Side-chain replacements in a nanobody designed against a DUF5348 protein

The target was a DUF5348 domain-containing protein from Alicyclobacillus.

Target sequence: MTRRAAKRGTLRYDRQWDRFSVQCGDDSVSLHCGEEIGLRIGRQFVWGRLEVDMAGSWCIIFPGSTDGKSTVLTLRTAGTYDAKIYL

Starting nanobody, numbered sequentially along the chain: EVQLVESGGGLVQPGGSLRLSCAASGRTFDISEVGWFRQAPGQEREFVALIFLDSGYTDYSDSAKGRFTISRDNAKNTVYLQMNSLKPEDTGVYFCAAKGYSDGGKEYWGQGTQVTVSS

A model of the two together, with the target as the first chain:
Amino acid sequence: MTRRAAKRGTLRYDRQWDRFSVQCGDDSVSLHCGEEIGLRIGRQFVWGRLEVDMAGSWCIIFPGSTDGKSTVLTLRTAGTYDAKIYL
Amino acid sequence: EVQLVESGGGLVQPGGSLRLSCAASGRTFDISEVGWFRQAPGQEREFVALIFLDSGYTDYSDSAKGRFTISRDNAKNTVYLQMNSLKPEDTGVYFCAAKGYSDGGKEYWGQGTQVTVSS
Repeated sequence: MTRRAAKRGTLRYDRQWDRFSVQCGDDSVSLHCGEEIGLRIGRQFVWGRLEVDMAGSWCIIFPGSTDGKSTVLTLRTAGTYDAKIYL
Repeated sequence: EVQLVESGGGLVQPGGSLRLSCAASGRTFDISEVGWFRQAPGQEREFVALIFLDSGYTDYSDSAKGRFTISRDNAKNTVYLQMNSLKPEDTGVYFCAAKGYSDGGKEYWGQGTQVTVSS
């Protein structure tokens, strides 16, 4: 058996459940803070941690590289994103 | 399919407590999370709390934080909402809902249980 690979899907905000979820084919996966998520930026998937900031906005925190500073991308609740998750 | 039945609602004075139960039956193996929602007359239904059944992770609305606790009984297919320090604005019909992994995240809803907080 091979190890489970990341599944690709569509990341979108669910207003009723007040959180983002990823639709992977026929499966739907709701997310919470602290989960690892890969977001497509350009032609690559960049992996970070899903969080909610102090203002209540959902964001992905990407680890810093050369300067040690993390990059934060605030997710738009009206947005649709191409993403990967581990199940 | 999955059937959900809420219980535990009632009339309580401000500052009081109630514990709601959501009993699930049927093919419950597909359920990934259970949530509590509430609806006051003339208002949209609003999220109150949820629990992820695999991890046990919980989350709450701003109005519920610090006062309500969602939990589950591992043995009984039952999710609870403990409501403390109740206020008149907590009055409404409380629904439990379950969301599955498959079928595009199919949702199952209970019939609702009335909670009334009044002096």

All structures and binding changes described here are computational predictions, not experimental observations.

Mutant 1. For K to V at position 99, in the nanobody's CDR3, the prediction was that binding went sharply down. K99 had formed a salt bridge with the target's D14 and lain against its W17. With valine, no reliable complex could be modelled, probably because a short, uncharged side chain cannot take over both roles. The starting design remained the reference.

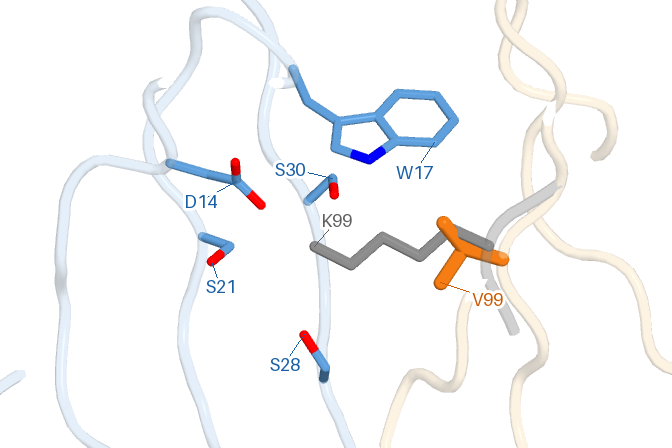
K to V at position 99, laid onto the earlier pose near target D14 and W17, with the old side chain gray, the new one orange and target residues blue. Each close-up shows one of several predicted models, with close polar atoms joined by dashes; the text goes by what most predictions agree on, which may be fewer bonds.

Mutant 2. With G to Y at position 104, in CDR3, the predicted affinity improved. Glycine had offered only a backbone hydrogen bond to the backbone of the target's D26. Tyrosine kept it while adding packing and further hydrogen bonding to the same residue, which plausibly explains the gain. This mutant became the reference.

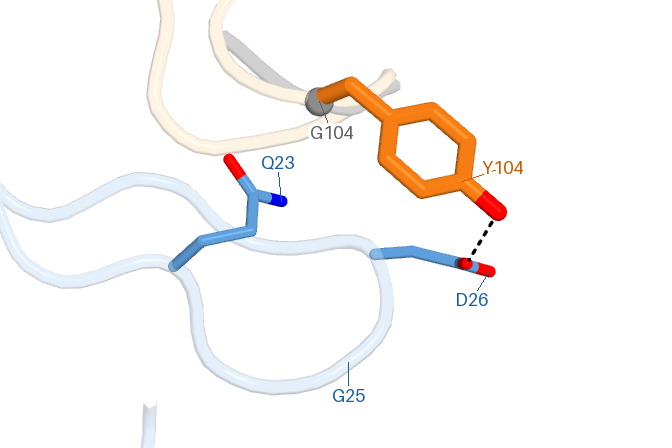
G to Y at position 104, beside target Q23, G25 and D26.

Mutant 3. The combined effect of K to E at position 99, Y to I at position 101 and Y to G at position 104 on modelled binding was strongly detrimental. These CDR3 residues had engaged the target's D14, W17, S28 and D26, and the mutant had no dependable binding mode. The replacements cannot be separated, although putting an acid opposite D14 is a likely cause, given mutant 1. None was kept.

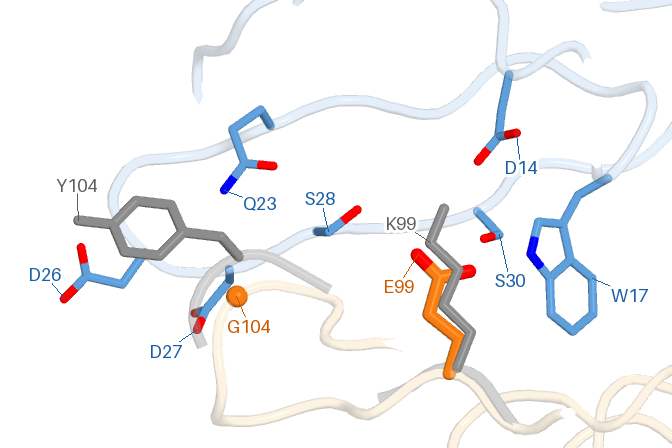
K to E at position 99 and Y to G at position 104, laid onto the earlier pose near target D14, W17 and D26.

Mutant 4. With F to T at position 52, in CDR2, predicted binding went down. The phenyl ring had rested against the target's R19, S30, L31 and H32, whereas threonine reached only H32. New contacts elsewhere, including a hydrogen bond from the nanobody's E33 to H32, apparently did not make up for the lost surface. F52 was retained.

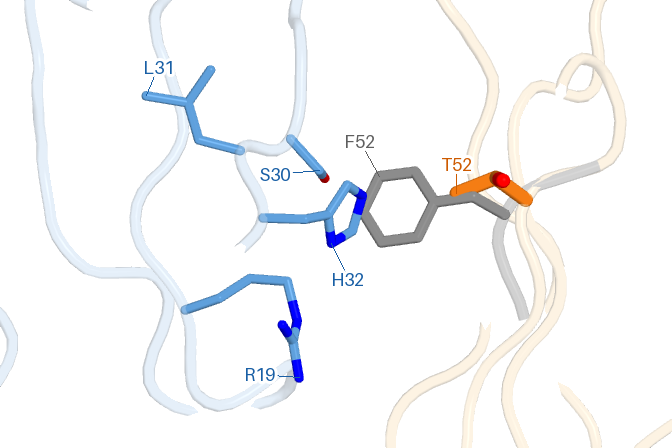
F to T at position 52, with target R19, S30, L31 and H32.

Mutant 5. The replacement of Y to I at position 101, in CDR3, was predicted to be affinity-enhancing. The backbone hydrogen bond to the target's S28 survived, and isoleucine added packing against D27. Its branched side chain favors an extended backbone and may suit this target strand better. The mutant, carrying I101 and Y104, became the reference.

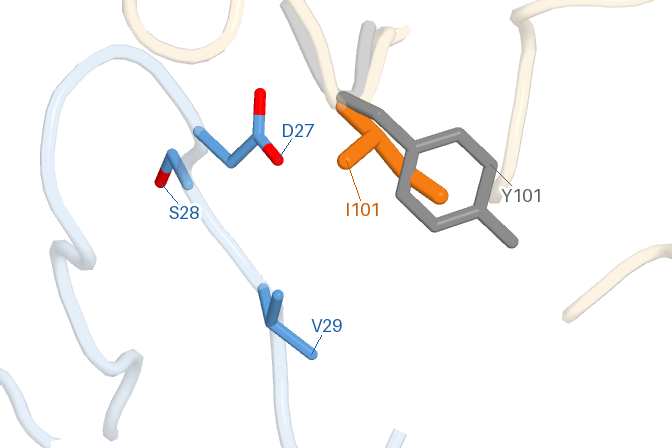
Y to I at position 101, alongside target D27, S28 and V29.

Mutant 6. For S to D at position 55, in CDR2, the computed call was that binding stayed essentially flat. Serine had only grazed the target's H32, and aspartate formed a hydrogen bond with it. Meanwhile, the nanobody's K99 exchanged its salt bridge to D14 for hydrogen bonds to S28 and S30, so gains and losses may have cancelled. The reference was unchanged.

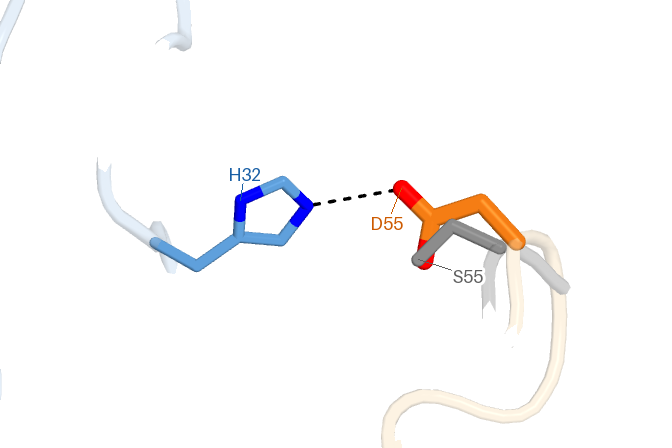
S to D at position 55, next to target H32.

Mutant 7. For the mutant with F to W at position 52, S to Q at position 55 and K to A at position 99, the predicted affinity declined steeply. No convincing complex emerged. Alanine removed the charge that had paired with the target's D14, while larger side chains were introduced beside H32. Losing the lysine may have sufficed, so the result says little about the CDR2 replacements. All were discarded.

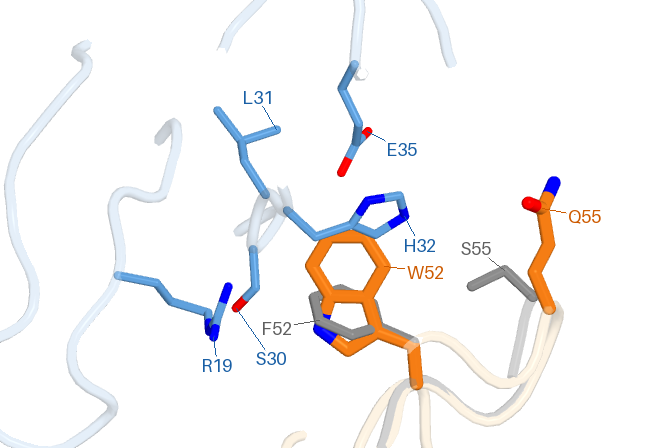
F to W at position 52 and S to Q at position 55, laid onto the earlier pose near target R19, S30, H32 and E35.

Mutant 8. The effect of F to W at position 52, Y to R at position 57 and Y to G at position 104 on predicted binding was severely detrimental. In CDR2, F52 and Y57 had both lain against the target's H32, with Y57 also reaching C33; in CDR3, Y104 had covered D26. The mutant could not be placed with confidence. Disturbing both rings around H32 is a plausible cause, but no replacement was isolated. The reference stood.

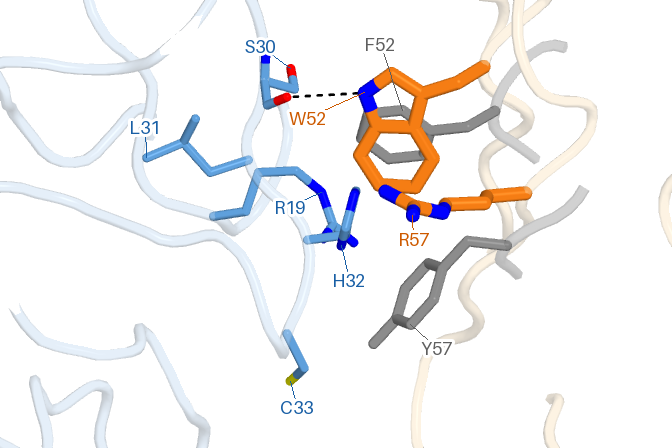
F to W at position 52 and Y to R at position 57, with target R19, H32 and C33.

Mutant 9. With E to T at position 107, in CDR3, modelled binding more or less stayed put. Threonine preserved the hydrogen bond and packing to the target's W17. It removed a negative charge near D14 but gave up hydrogen bonding to Q16, perhaps an even trade. E107 was retained.

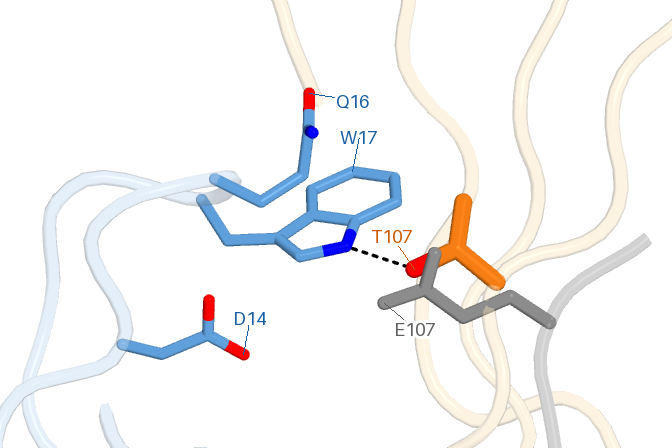
E to T at position 107, near target D14, Q16 and W17.

Mutant 10. The combination of G to Y at position 35, F to Y at position 52 and Y to T at position 104 was predicted to be strongly affinity-reducing. G35, in CDR1, had sat at the edge of the target's W17, so a ring there may have crowded the tryptophan. However, the residues facing H32 and D26 also changed, and without a trustworthy model of the complex the cause remained uncertain. Nothing was carried forward.

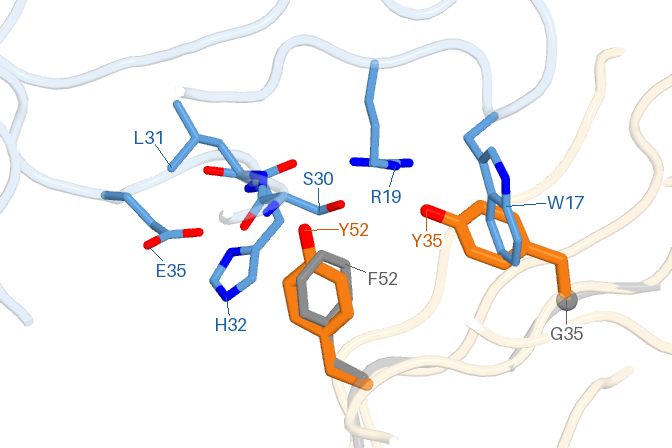
G to Y at position 35 and F to Y at position 52, laid onto the earlier pose near target W17, R19 and H32.

Mutant 11. For D to R at position 54, S to D at position 55 and Y to G at position 104, the prediction was that binding went up. D54, in CDR2, had made no lasting contact. Arginine formed a salt bridge with the target's E35, hydrogen bonded to the backbone of S30 and lay against L87. D55 hydrogen bonded to and packed against H32, despite sitting near the like-charged E35. G104 kept only the backbone bond to D26, and the nanobody's E107 lost its bond to Q16 and its packing on W17. The arginine's contacts offer a likely explanation, though this mutant did not isolate them. It became the reference, with I101 retained and position 104 back to glycine.

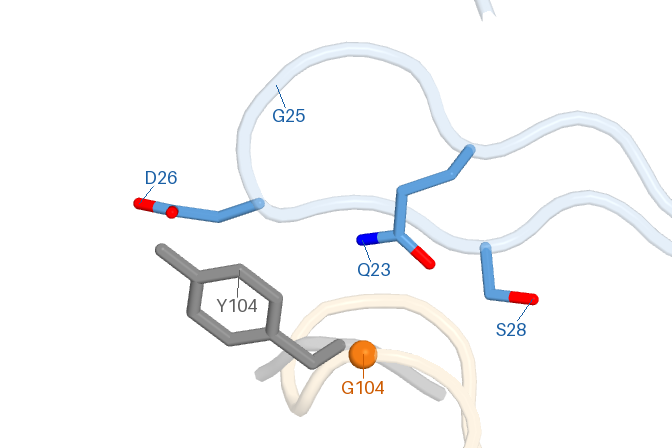
Y to G at position 104, beside target Q23, G25, D26 and S28.

Mutant 12. With L to Q at position 50, D to L at position 55 and D to R at position 103, the computed affinity declined greatly. In CDR2, L50 had supplied a nonpolar surface for the target's W17 and R19, and D55 had bonded to H32; in CDR3, D103 had only brushed D26. The mutant found no reliable binding position. Either CDR2 replacement could have contributed, since each swapped polar and nonpolar character at a contact. The reference was kept.

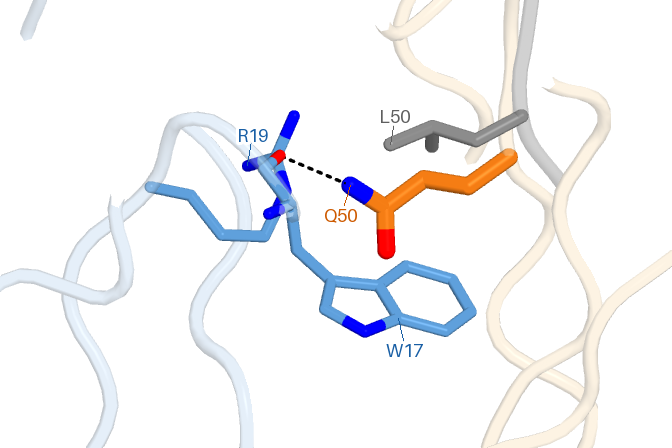
L to Q at position 50, with target W17 and R19.

Mutant 13. The effect of R to T at position 54 on predicted binding was strongly detrimental. Threonine made no persistent contact with the target, so the links to E35, S30 and L87 disappeared, and the nanobody's L50 also lost its packing on W17. This single replacement supports the inference that the site favors a long, positively charged side chain, which neither threonine nor the original aspartate provides. R54 stayed.

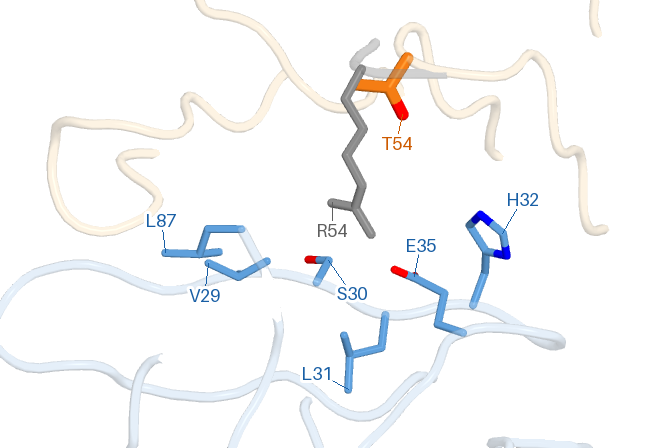
R to T at position 54, near target S30, E35 and L87.

Mutant 14. With D to N at position 103, predicted binding scarcely moved. Aspartate had made only glancing contact with the target's D26, and asparagine formed a backbone-to-backbone hydrogen bond with it. Such a bond needs no particular side chain, and removing the charge brought no evident benefit. The replacement was not adopted.

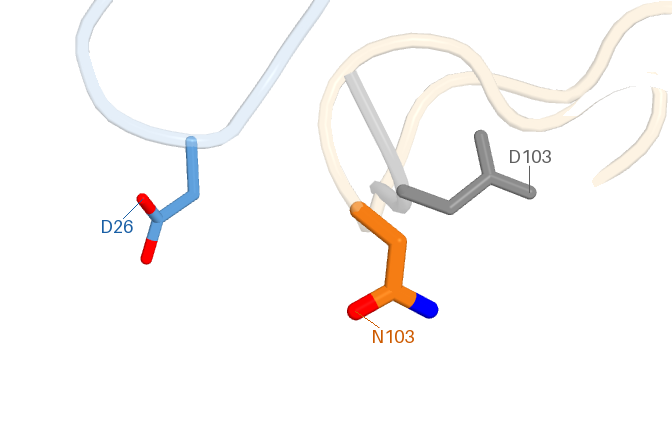
D to N at position 103, beside target D26.

Mutant 15. The replacement of S to T at position 102, in CDR3, was predicted to be roughly affinity-neutral. Both residues lay at the fringe of the target's D26 and D27, so the extra methyl group apparently found little to engage. The reference was unchanged.

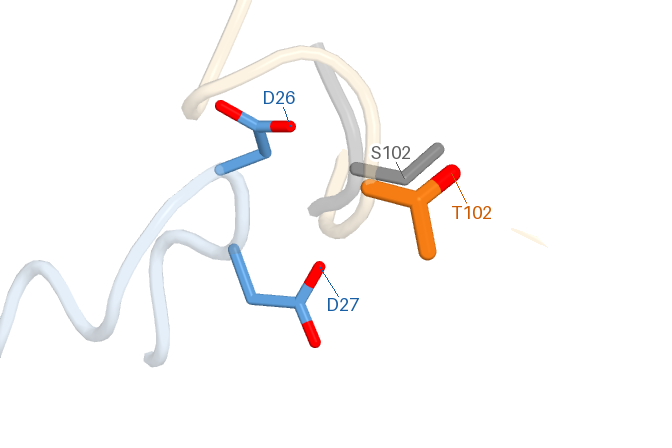
S to T at position 102, near target D26 and D27.

Mutant 16. For D to N at position 55, the computed call was that binding fell sharply. Asparagine still hydrogen bonded to the target's H32 and removed the like charge near E35, but it no longer packed against H32, and the neighboring R54 lost contact with L87. These changes do not readily explain so large a drop. Since aspartate had been neutral before R54 was present, its charge may help position that arginine. D55 was retained.

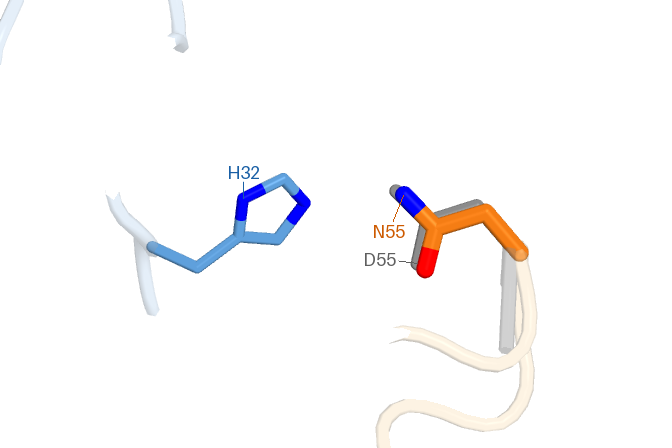
D to N at position 55, next to target H32.

Mutant 17. For the mutant with E to G at position 33, F to T at position 52 and A to V at position 98, the predicted affinity declined heavily. E33, in CDR1, had lain against the target's W17 and hydrogen bonded to S30, while A98, in CDR3, had just skimmed W17. No credible complex was obtained. T52 had already been unfavorable alone, and the other replacements may have compounded this by reshaping the surface around W17. None was kept.

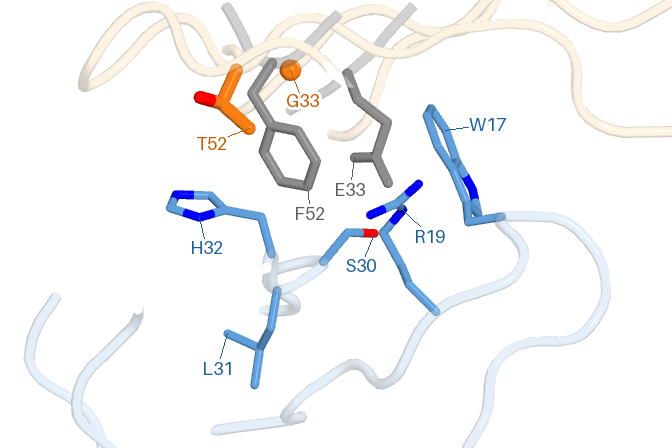
E to G at position 33 and F to T at position 52, with target W17, R19, S30 and H32.

The best design overall was mutant 11, which differed from the start by D to R at position 54, S to D at position 55 and Y to I at position 101. It was predicted to bind far better than the starting nanobody, with a confidently modelled interface.

Final sequence: EVQLVESGGGLVQPGGSLRLSCAASGRTFDISEVGWFRQAPGQEREFVALIFLRDGYTDYSDSAKGRFTISRDNAKNTVYLQMNSLKPEDTGVYFCAAKGISDGGKEYWGQGTQVTVSS

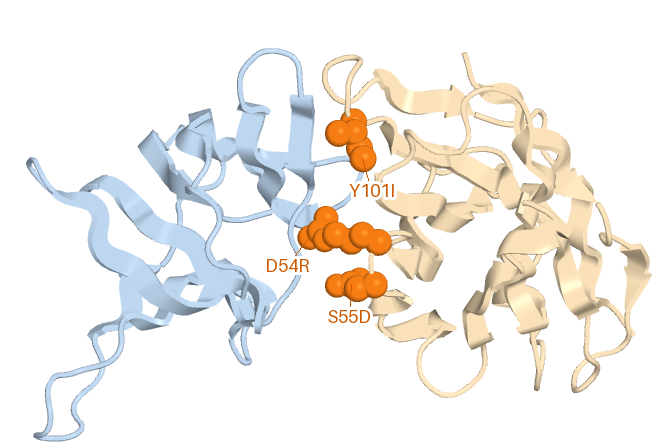
The final complex, with the target pale blue, the nanobody pale orange and the side chains that differ from the start as orange spheres.

Against this target, the predictions favored a binder that surrounds the target's W17 and pairs opposite charges with its D14, R19 and E35. The nanobody's E33, F37, L50, A97 and K99 packed around W17, framework residues F37 and W109 lay against Q16, and D59 paired with R19. Long, positive side chains were preferred at position 99, facing D14, and at position 54, facing E35. Around the target's H32, the favored arrangement was phenylalanine at 52, tyrosine at 57 and, alongside R54, aspartate at 55.

Along the target's D26 to S28, the models favored backbone hydrogen bonding from CDR3, with isoleucine at 101. Tyrosine at 104 helped on its own, although the best design had glycine there, and positions 102, 103 and 107 tolerated the modest replacements tried. The predictions argued against removing the positive charge at 54 or 99, shrinking F52, or neutralizing D55 beside R54. Larger rings at 35 or 52, a polar residue at 50 and glycine at 33 appeared only in unfavorable combinations, so the evidence against them is weaker.